The target was the competence protein ComFB from Piscirickettsiaceae, possibly a single domain of it: MAMDTVHNYYERLIFNEIKEKYGDNIDENQAADMACIALNRIAPRYIRYDIDMSFYMSTDEHWEIQKRVTKAVKKAYKKVKD

The starting antibody Fv, numbered sequentially along each chain, was: VH: QVQLQESGPGLVKPSETLSLTCTVSGGSISLNLDNLGWIRQPPGKGLEWIGSILFGGSLLYNPSLKSRVTISVDTSKNQFSLKMNSMTAADTAVYYCARNRLVKKKKGGKETGGLLSYWGQGTLVTVSS VL: QSALTQPPSVSGAPGQRVAISCTGSSANIRVPNYLHWYQQLPRTAPKLLIYGATNRASGVPDRFSGSQSGTSASLVITGLQPEDEADYFCQSYDRSLRALVFGTGTKVTVL

All structures and effects on binding came from computational prediction rather than measurement.

The first variant combined VH Leu31Tyr in CDR-H1 with VH Gly114Phe in CDR-H3. VH Leu31 lay against target Asn16 and hydrogen-bonded through its backbone to target Glu20, while VH Gly114 only grazed target Phe55. Carrying both edits, the binder formed a predicted interaction that roughly matched that of the starting design, which remained the parent sequence, the base for further edits. The tyrosine reproduced the leucine's contacts, and the phenylalanine reached target Ile51 and Ser54. CDR-H3 exchanged a backbone hydrogen bond with target Phe55 for bonds with Thr59 and Asp60, while CDR-L1 lost contact with target Tyr56, so gains and losses may have cancelled.

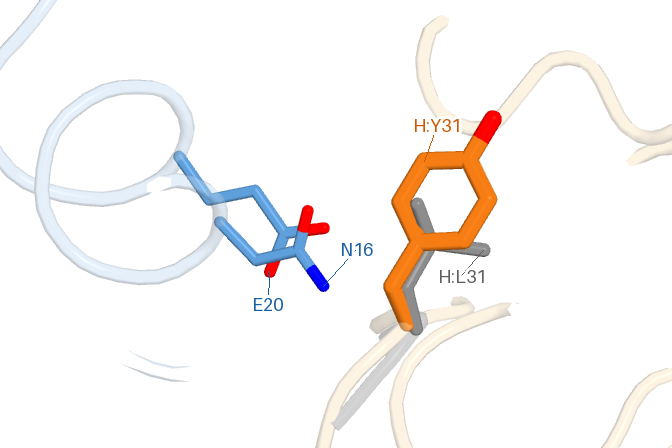
VH Leu31Tyr is shown near target Asn16 and Glu20, with the old side chain gray, the new one orange and target residues blue. The close-ups each come from a single predicted structure, whose polar contacts are dashed; a bond that most other predictions lack is treated as absent in the text.

VL Leu100Phe enlarged a CDR-L3 residue that rested against target Phe55. The model indicated that the edit left the strength of the interface essentially intact, and it was not kept. The ring touched target Ile51 as well as Phe55, but VL Asn33 and VL Tyr93 lost contact with target Tyr56. The extra bulk seemed to redistribute packing without improving it.

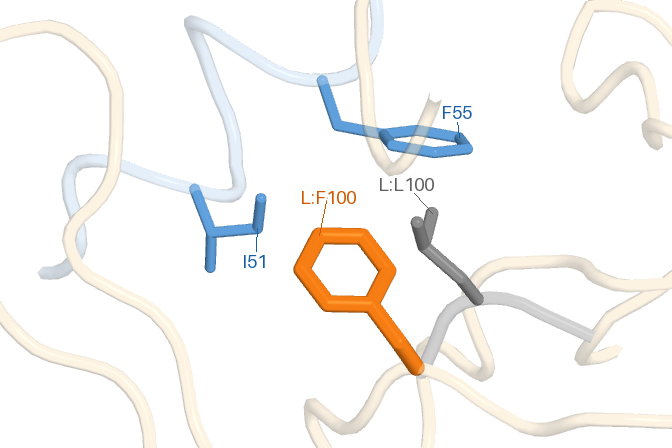
VL Leu100Phe is shown with target Ile51 and Phe55.

VH Lys105Arg was paired with VL Ala27Phe. The lysine had brushed target Thr59 and Asp60, and the alanine had brushed target Tyr56. Judged against the parent sequence, the variant's predicted hold was neither firmer nor looser, and both edits were dropped. Neither new side chain made a lasting contact, which suggested that these positions were too peripheral to matter much.

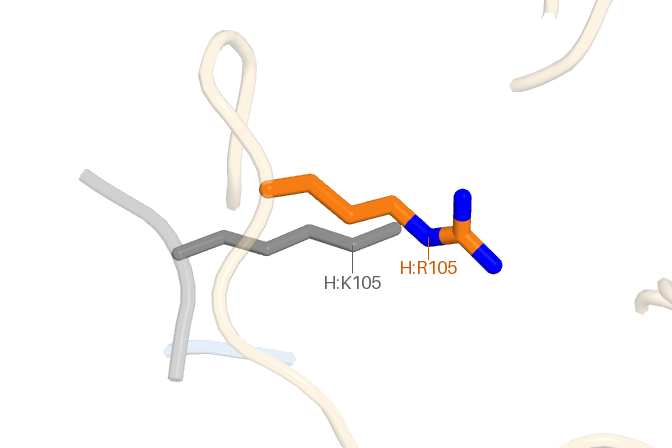
VH Lys105Arg is shown with the old binder laid onto the new pose and no target residue close enough to draw.

VH Val103Ile added a carbon to a CDR-H3 side chain that had only fleeting contact with target Thr59 and Trp63. The variant was predicted to bind about as strongly as the parent sequence, so valine stayed. Isoleucine made the same marginal contacts, apparently still too far away to bury useful surface.

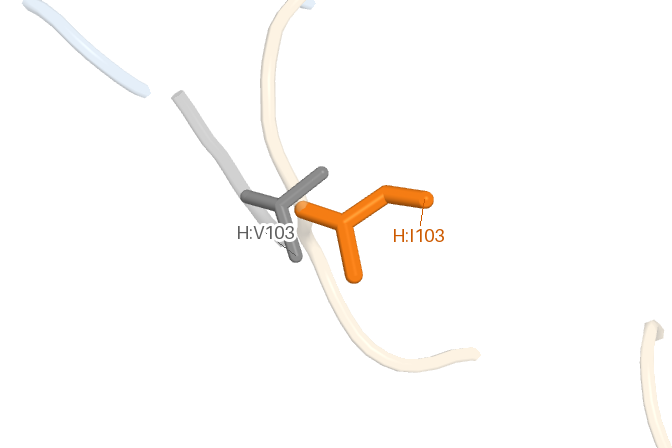
VH Val103Ile is shown with no target residue near enough to draw.

VH Phe55Leu removed a CDR-H2 aromatic ring that lay against target His62. Scoring suggested essentially unchanged binding, and the edit was set aside. Leucine maintained the contact with the histidine, implying that an aliphatic side chain could serve here as well as a ring.

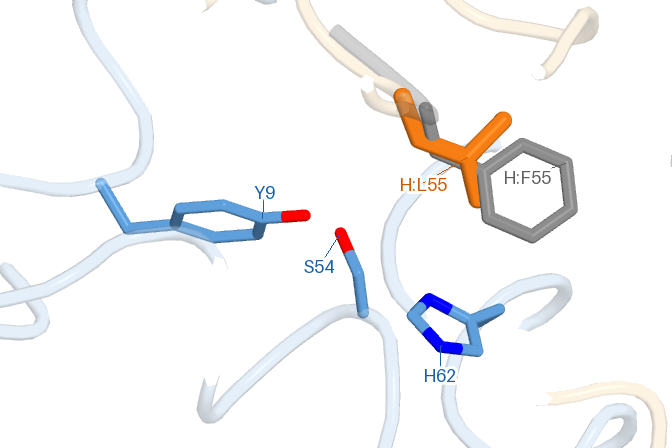
VH Phe55Leu is shown among target Tyr9, Ser54 and His62.

The next variant carried VH Asn32Phe and VH Thr112Arg. The asparagine had nestled against target Leu13 and Asn16, hydrogen-bonding to the backbone of the former and to the latter, while the threonine touched target Tyr56. Predicted binding deteriorated sharply, and the pair was discarded. The arginine bonded to the backbone of target Phe55 and Tyr56. The phenylalanine touched target Leu13 and Gln66 but could not replace the amide's hydrogen bonds, and neighbouring VH Ser30 and VH Leu31 lost theirs to target Glu20. Disruption of this polar network was a plausible cause, although neither edit was tested alone.

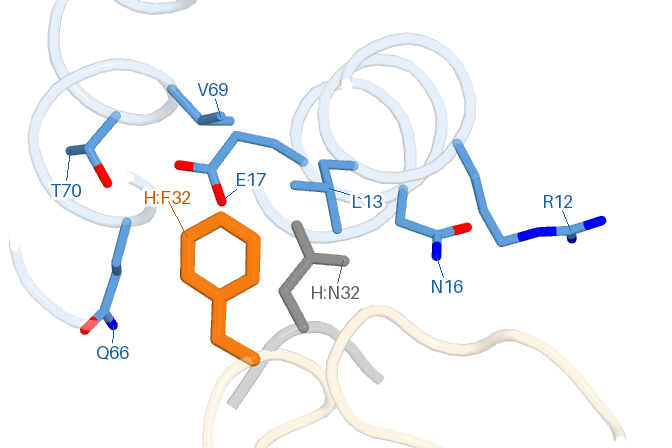
VH Asn32Phe is shown with nearby target residues, including Leu13, Asn16 and Gln66.

VH Leu60Tyr changed a CDR-H2 residue that sat against target Ile51. Carrying this edit, the binder formed a stronger predicted interaction than the parent sequence, and the variant became the new parent. Tyrosine kept the contact with Ile51 and added a hydrogen bond to the backbone of target Asp50. Elsewhere, VL Arg98 reached target Ile51, and VL Tyr34 engaged target Tyr56 as VL Pro32 and VL Asn33 released it. Tyrosine probably suited the site because its ring could cover a hydrophobic side chain while its hydroxyl reached the adjacent main chain.

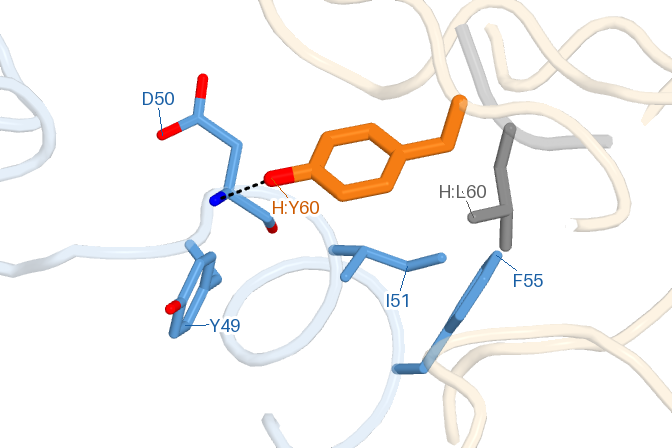
VH Leu60Tyr is shown with target Tyr49, Asp50, Ile51 and Phe55.

VH Phe55Trp enlarged the ring that, in the new parent, touched target Ser54 and His62. In the model the interface remained about as strong, and phenylalanine was retained. Tryptophan touched the same residues, and a new hydrogen bond from VH Asn32 to target Gln66 brought no evident benefit. Together with the leucine result, this suggested a position that tolerated hydrophobic side chains of quite different sizes.

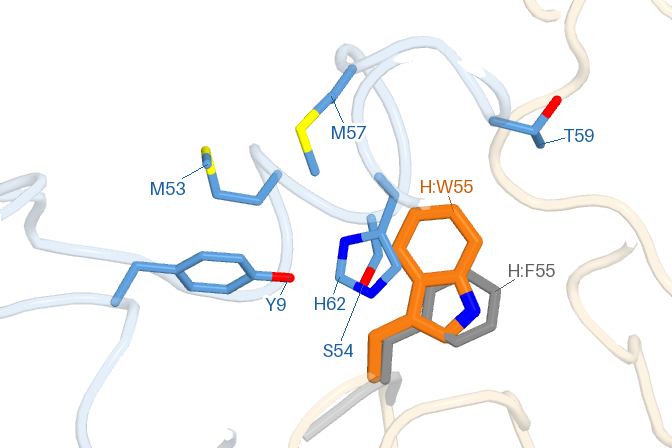
VH Phe55Trp is shown with surrounding target residues, including Ser54 and His62.

VL Arg98Trp replaced a CDR-L3 residue that hydrogen-bonded to target Tyr49 and lay along both Tyr49 and Ile51. The variant's predicted grip was comparable to that of the parent sequence, and the edit was not adopted. Tryptophan preserved the packing without the hydrogen bond, so covering this patch may have mattered more than supplying a positive charge.

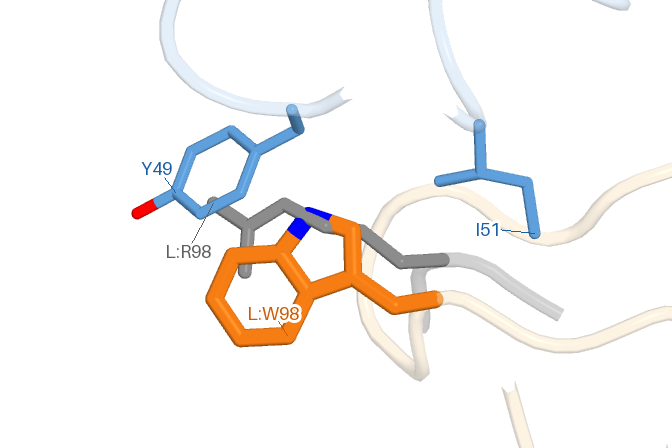
VL Arg98Trp is shown beside target Tyr49 and Ile51.

VH Gly57Tyr placed a large side chain at a CDR-H2 position that had scarcely touched target Arg12 and Asn16. The variant was predicted to bind less strongly than the parent sequence and was rejected. The new residue bonded to target Arg12 through its backbone, but its ring found no steady partner, and VH Ser58 lost its packing against that arginine. Glycine permits backbone angles unfavorable to other residues, and the loop may have needed this freedom.

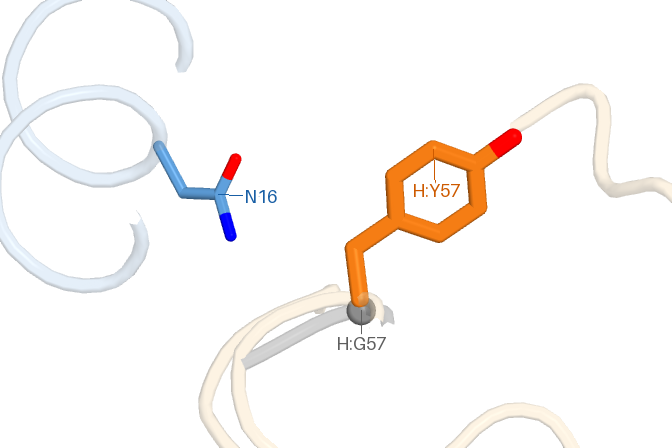
VH Gly57Tyr is shown near target Asn16.

VH Gly56Gln altered the adjacent glycine, whose backbone hydrogen-bonded to target Asn16. Scoring suggested poorer binding, so this glycine also stayed. Glutamine kept the backbone bond, touched target Tyr9, Arg12, Leu13 and Asp50, and hydrogen-bonded to Asp50. These added contacts did not explain the loss. Loop strain or the cost of burying a polar side chain might have outweighed them.

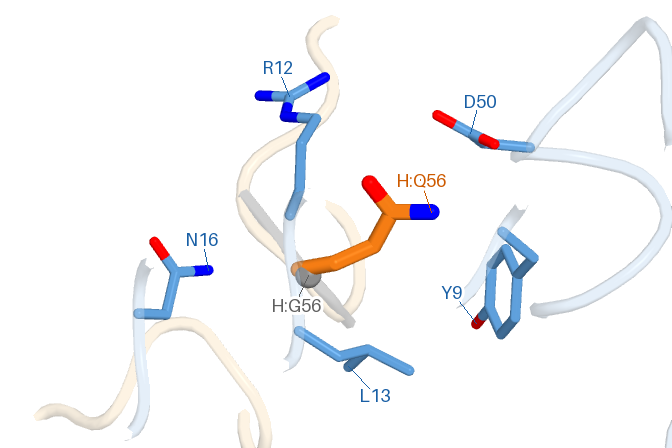
VH Gly56Gln is shown among target Tyr9, Arg12, Leu13, Asn16 and Asp50.

VH Asn35Thr was then combined with the reversion VH Tyr60Leu. The asparagine had lain at the fringe of target Ser54 and Phe55, while the tyrosine covered target Ile51 and bonded to the backbone of Asp50. Predicted binding declined, and the parent sequence stood. Threonine made no stable contact, and leucine kept only the packing against Ile51. VL Tyr93 also lost a hydrogen bond to target Asp52, and VL Arg98 drew away from target Ile51. The decline was consistent with undoing the earlier gain from tyrosine, though this variant alone could not separate the edits.

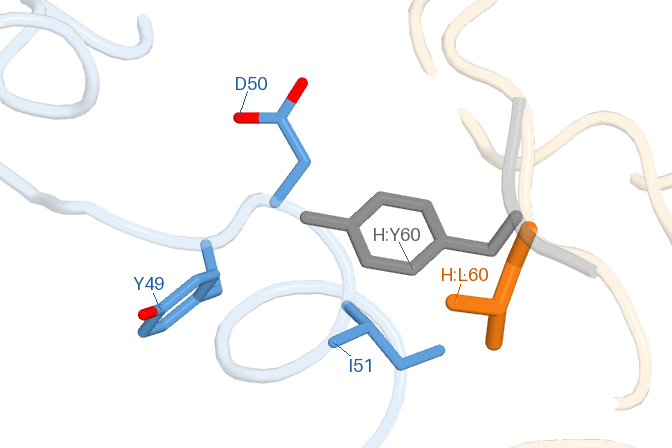
VH Tyr60Leu is shown with target Tyr49, Asp50 and Ile51.

VH Asn35Thr was next made alone, again replacing the asparagine that skirted target Ser54 and Phe55. With this edit, the computed interaction approximately matched that of the parent sequence, which was kept. Threonine again had no steady partner. Its neutrality pointed to the removal of VH Tyr60 as the main cause of the preceding loss.

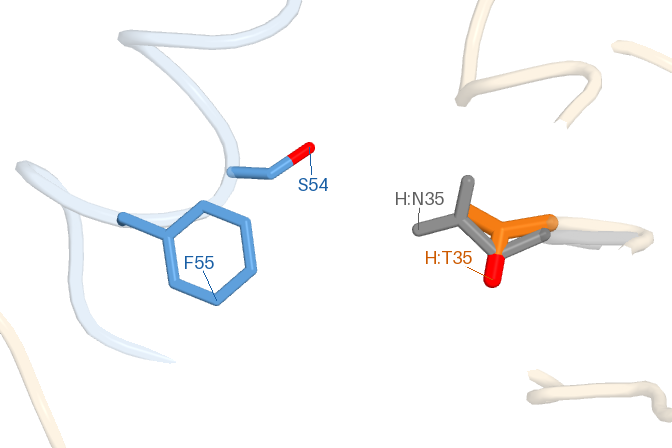
VH Asn35Thr is shown near target Ser54 and Phe55.

VH Ser58Thr added a methyl group to a residue that touched target Arg12 and Asp50 and hydrogen-bonded to the latter. The modelled strength of the interface hardly changed, and serine was retained. Threonine no longer touched Arg12 but preserved the bond to Asp50, suggesting that either small hydroxyl side chain could satisfy the aspartate.

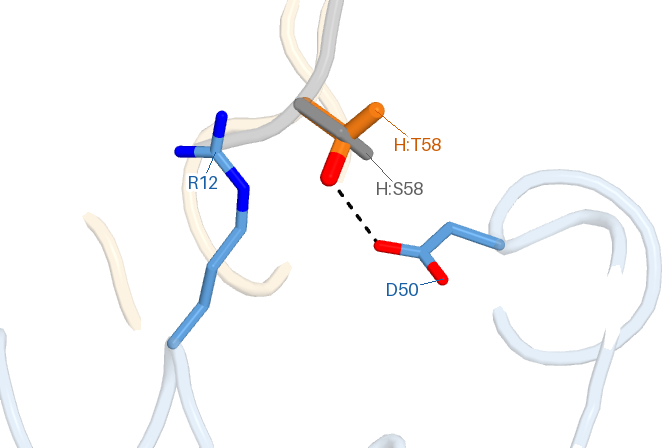
VH Ser58Thr is shown with target Arg12 and Asp50.

VL Leu100Ile shifted the branch point of the side chain resting against target Phe55. The variant's predicted hold was firmer than that of the parent sequence, and the edit was carried forward alongside VH Tyr60. Isoleucine touched the same target residue, while VH Ser58 lost contact with target Arg12 and VL Tyr34 lost a hydrogen bond to the backbone of target Tyr56. The contacts therefore did not account for the gain. Since the larger phenylalanine had been neutral in the starting design, shape may have counted for more than size.

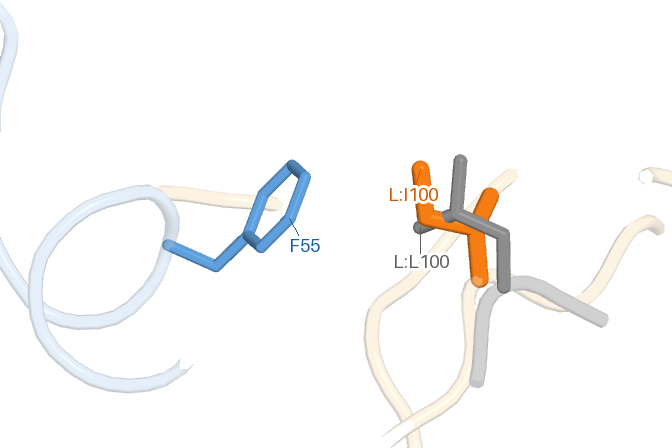
VL Leu100Ile is shown against target Phe55.

VH Tyr60Arg and VL Tyr93Val were made together. VH Tyr60 engaged target Asp50 and Ile51, while VL Tyr93 spanned target Ile51, Phe55 and Tyr56 and hydrogen-bonded to Asp52. The variant was predicted to bind more weakly than the parent sequence, and both tyrosines stayed. Arginine lost the bond to Asp50 and hardly reached Ile51, while valine kept only the contacts with Phe55 and Tyr56. Each edit thus gave up both a hydrogen bond and cover for Ile51, and either or both could have caused the decline.

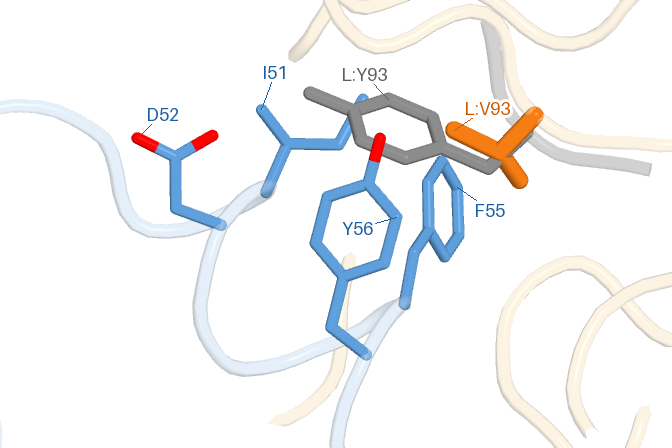
VL Tyr93Val is shown with target Ile51, Asp52, Phe55 and Tyr56.

Another variant joined VH Leu116Asp in CDR-H3 with VL Tyr34Asn in CDR-L1. The leucine had no persistent target contact, whereas the tyrosine lay against target Phe55 and Tyr56. Scoring suggested better binding, and both edits entered the parent sequence. Asparagine stayed against Phe55 and formed a hydrogen bond to its backbone. VL Val31 took up contact with target Tyr56, and VH Glu111 bonded to target Trp63. The compact amide may have let the loops settle closer, but the aspartate, although still clear of the target, could have reshaped CDR-H3. Credit could be given only to the pair.

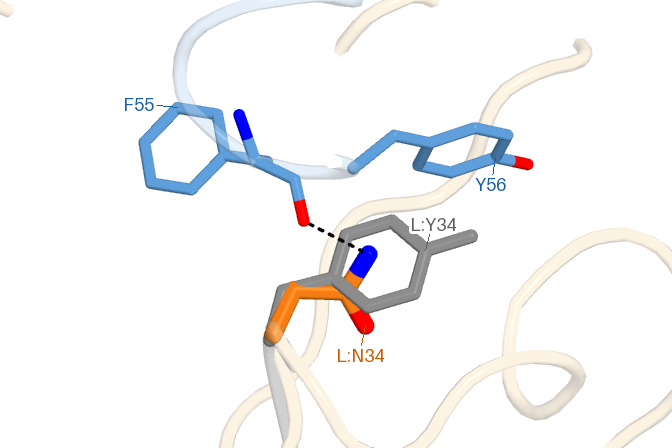
VL Tyr34Asn is shown with target Phe55 and Tyr56.

VH Leu33Val shortened a CDR-H1 side chain that touched target Gln66. Predicted binding held steady, and the edit was not taken up. Valine still reached the glutamine, so the extra length of leucine appeared dispensable.

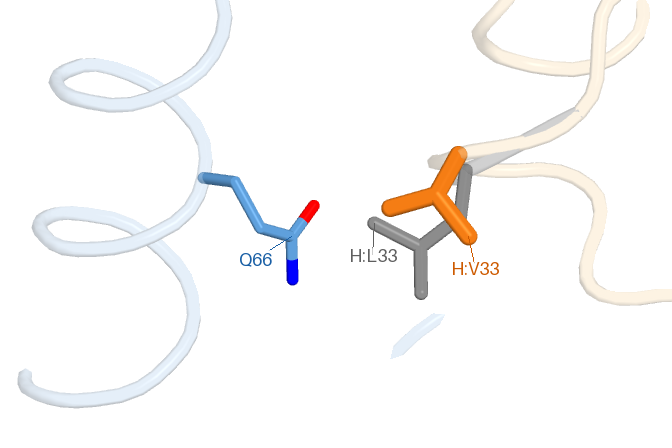
VH Leu33Val is shown beside target Gln66.

The best design overall carried VH Leu60Tyr, VH Leu116Asp, VL Tyr34Asn and VL Leu100Ile. It was predicted to bind far better than the starting design, with a confidently modelled interface, and its sequence was: VH: QVQLQESGPGLVKPSETLSLTCTVSGGSISLNLDNLGWIRQPPGKGLEWIGSILFGGSLYYNPSLKSRVTISVDTSKNQFSLKMNSMTAADTAVYYCARNRLVKKKKGGKETGGLDSYWGQGTLVTVSS VL: QSALTQPPSVSGAPGQRVAISCTGSSANIRVPNNLHWYQQLPRTAPKLLIYGATNRASGVPDRFSGSQSGTSASLVITGLQPEDEADYFCQSYDRSLRAIVFGTGTKVTVL

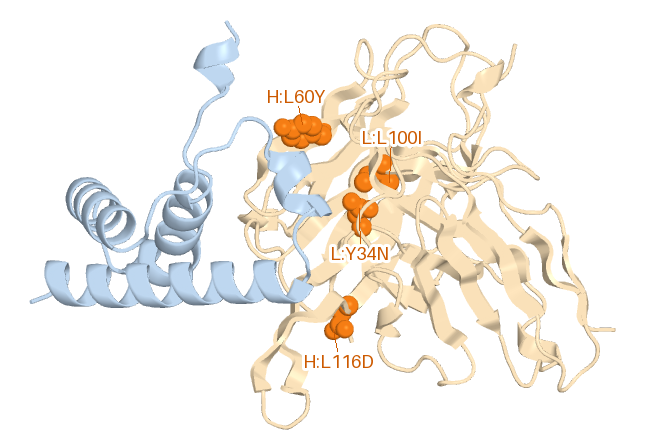
The whole final complex is shown with the target pale blue, the binder pale orange and the side chains that differ from the start as orange spheres.

Taken together, the predictions favored a binder that covered target Ile51, Phe55 and Tyr56 with well-fitted side chains and hydrogen-bonded around that hydrophobic patch. Tyrosine at VH 60 did both, and the tyrosine at VL 93 played a similar role by reaching target Asp52. Against target Phe55, the preferred residues were isoleucine at VL 100 and asparagine at VL 34, the latter tested only with VH Asp116. The target helix bearing Leu13, Asn16 and Glu20 was met by hydrogen bonds from VH Ser30, VH Asn32 and the backbone of VH Leu31, while serine or threonine at VH 58 served target Asp50. CDR-H3 completed the interface, with VH Leu102 against target Thr59, His62 and Trp63, and VH Glu111 forming a salt bridge with target Lys67.

The predictions argued against replacing the glycines at VH 56 and 57 with large residues and against removing VH Tyr60. They also gave reason for caution over replacing VH Asn32, VH Thr112 or VL Tyr93, each changed only as part of a pair. Resizing the hydrophobic residues at VH 33, 55 and 103 offered no predicted gain, and additional contacts alone were an unreliable guide to a better design.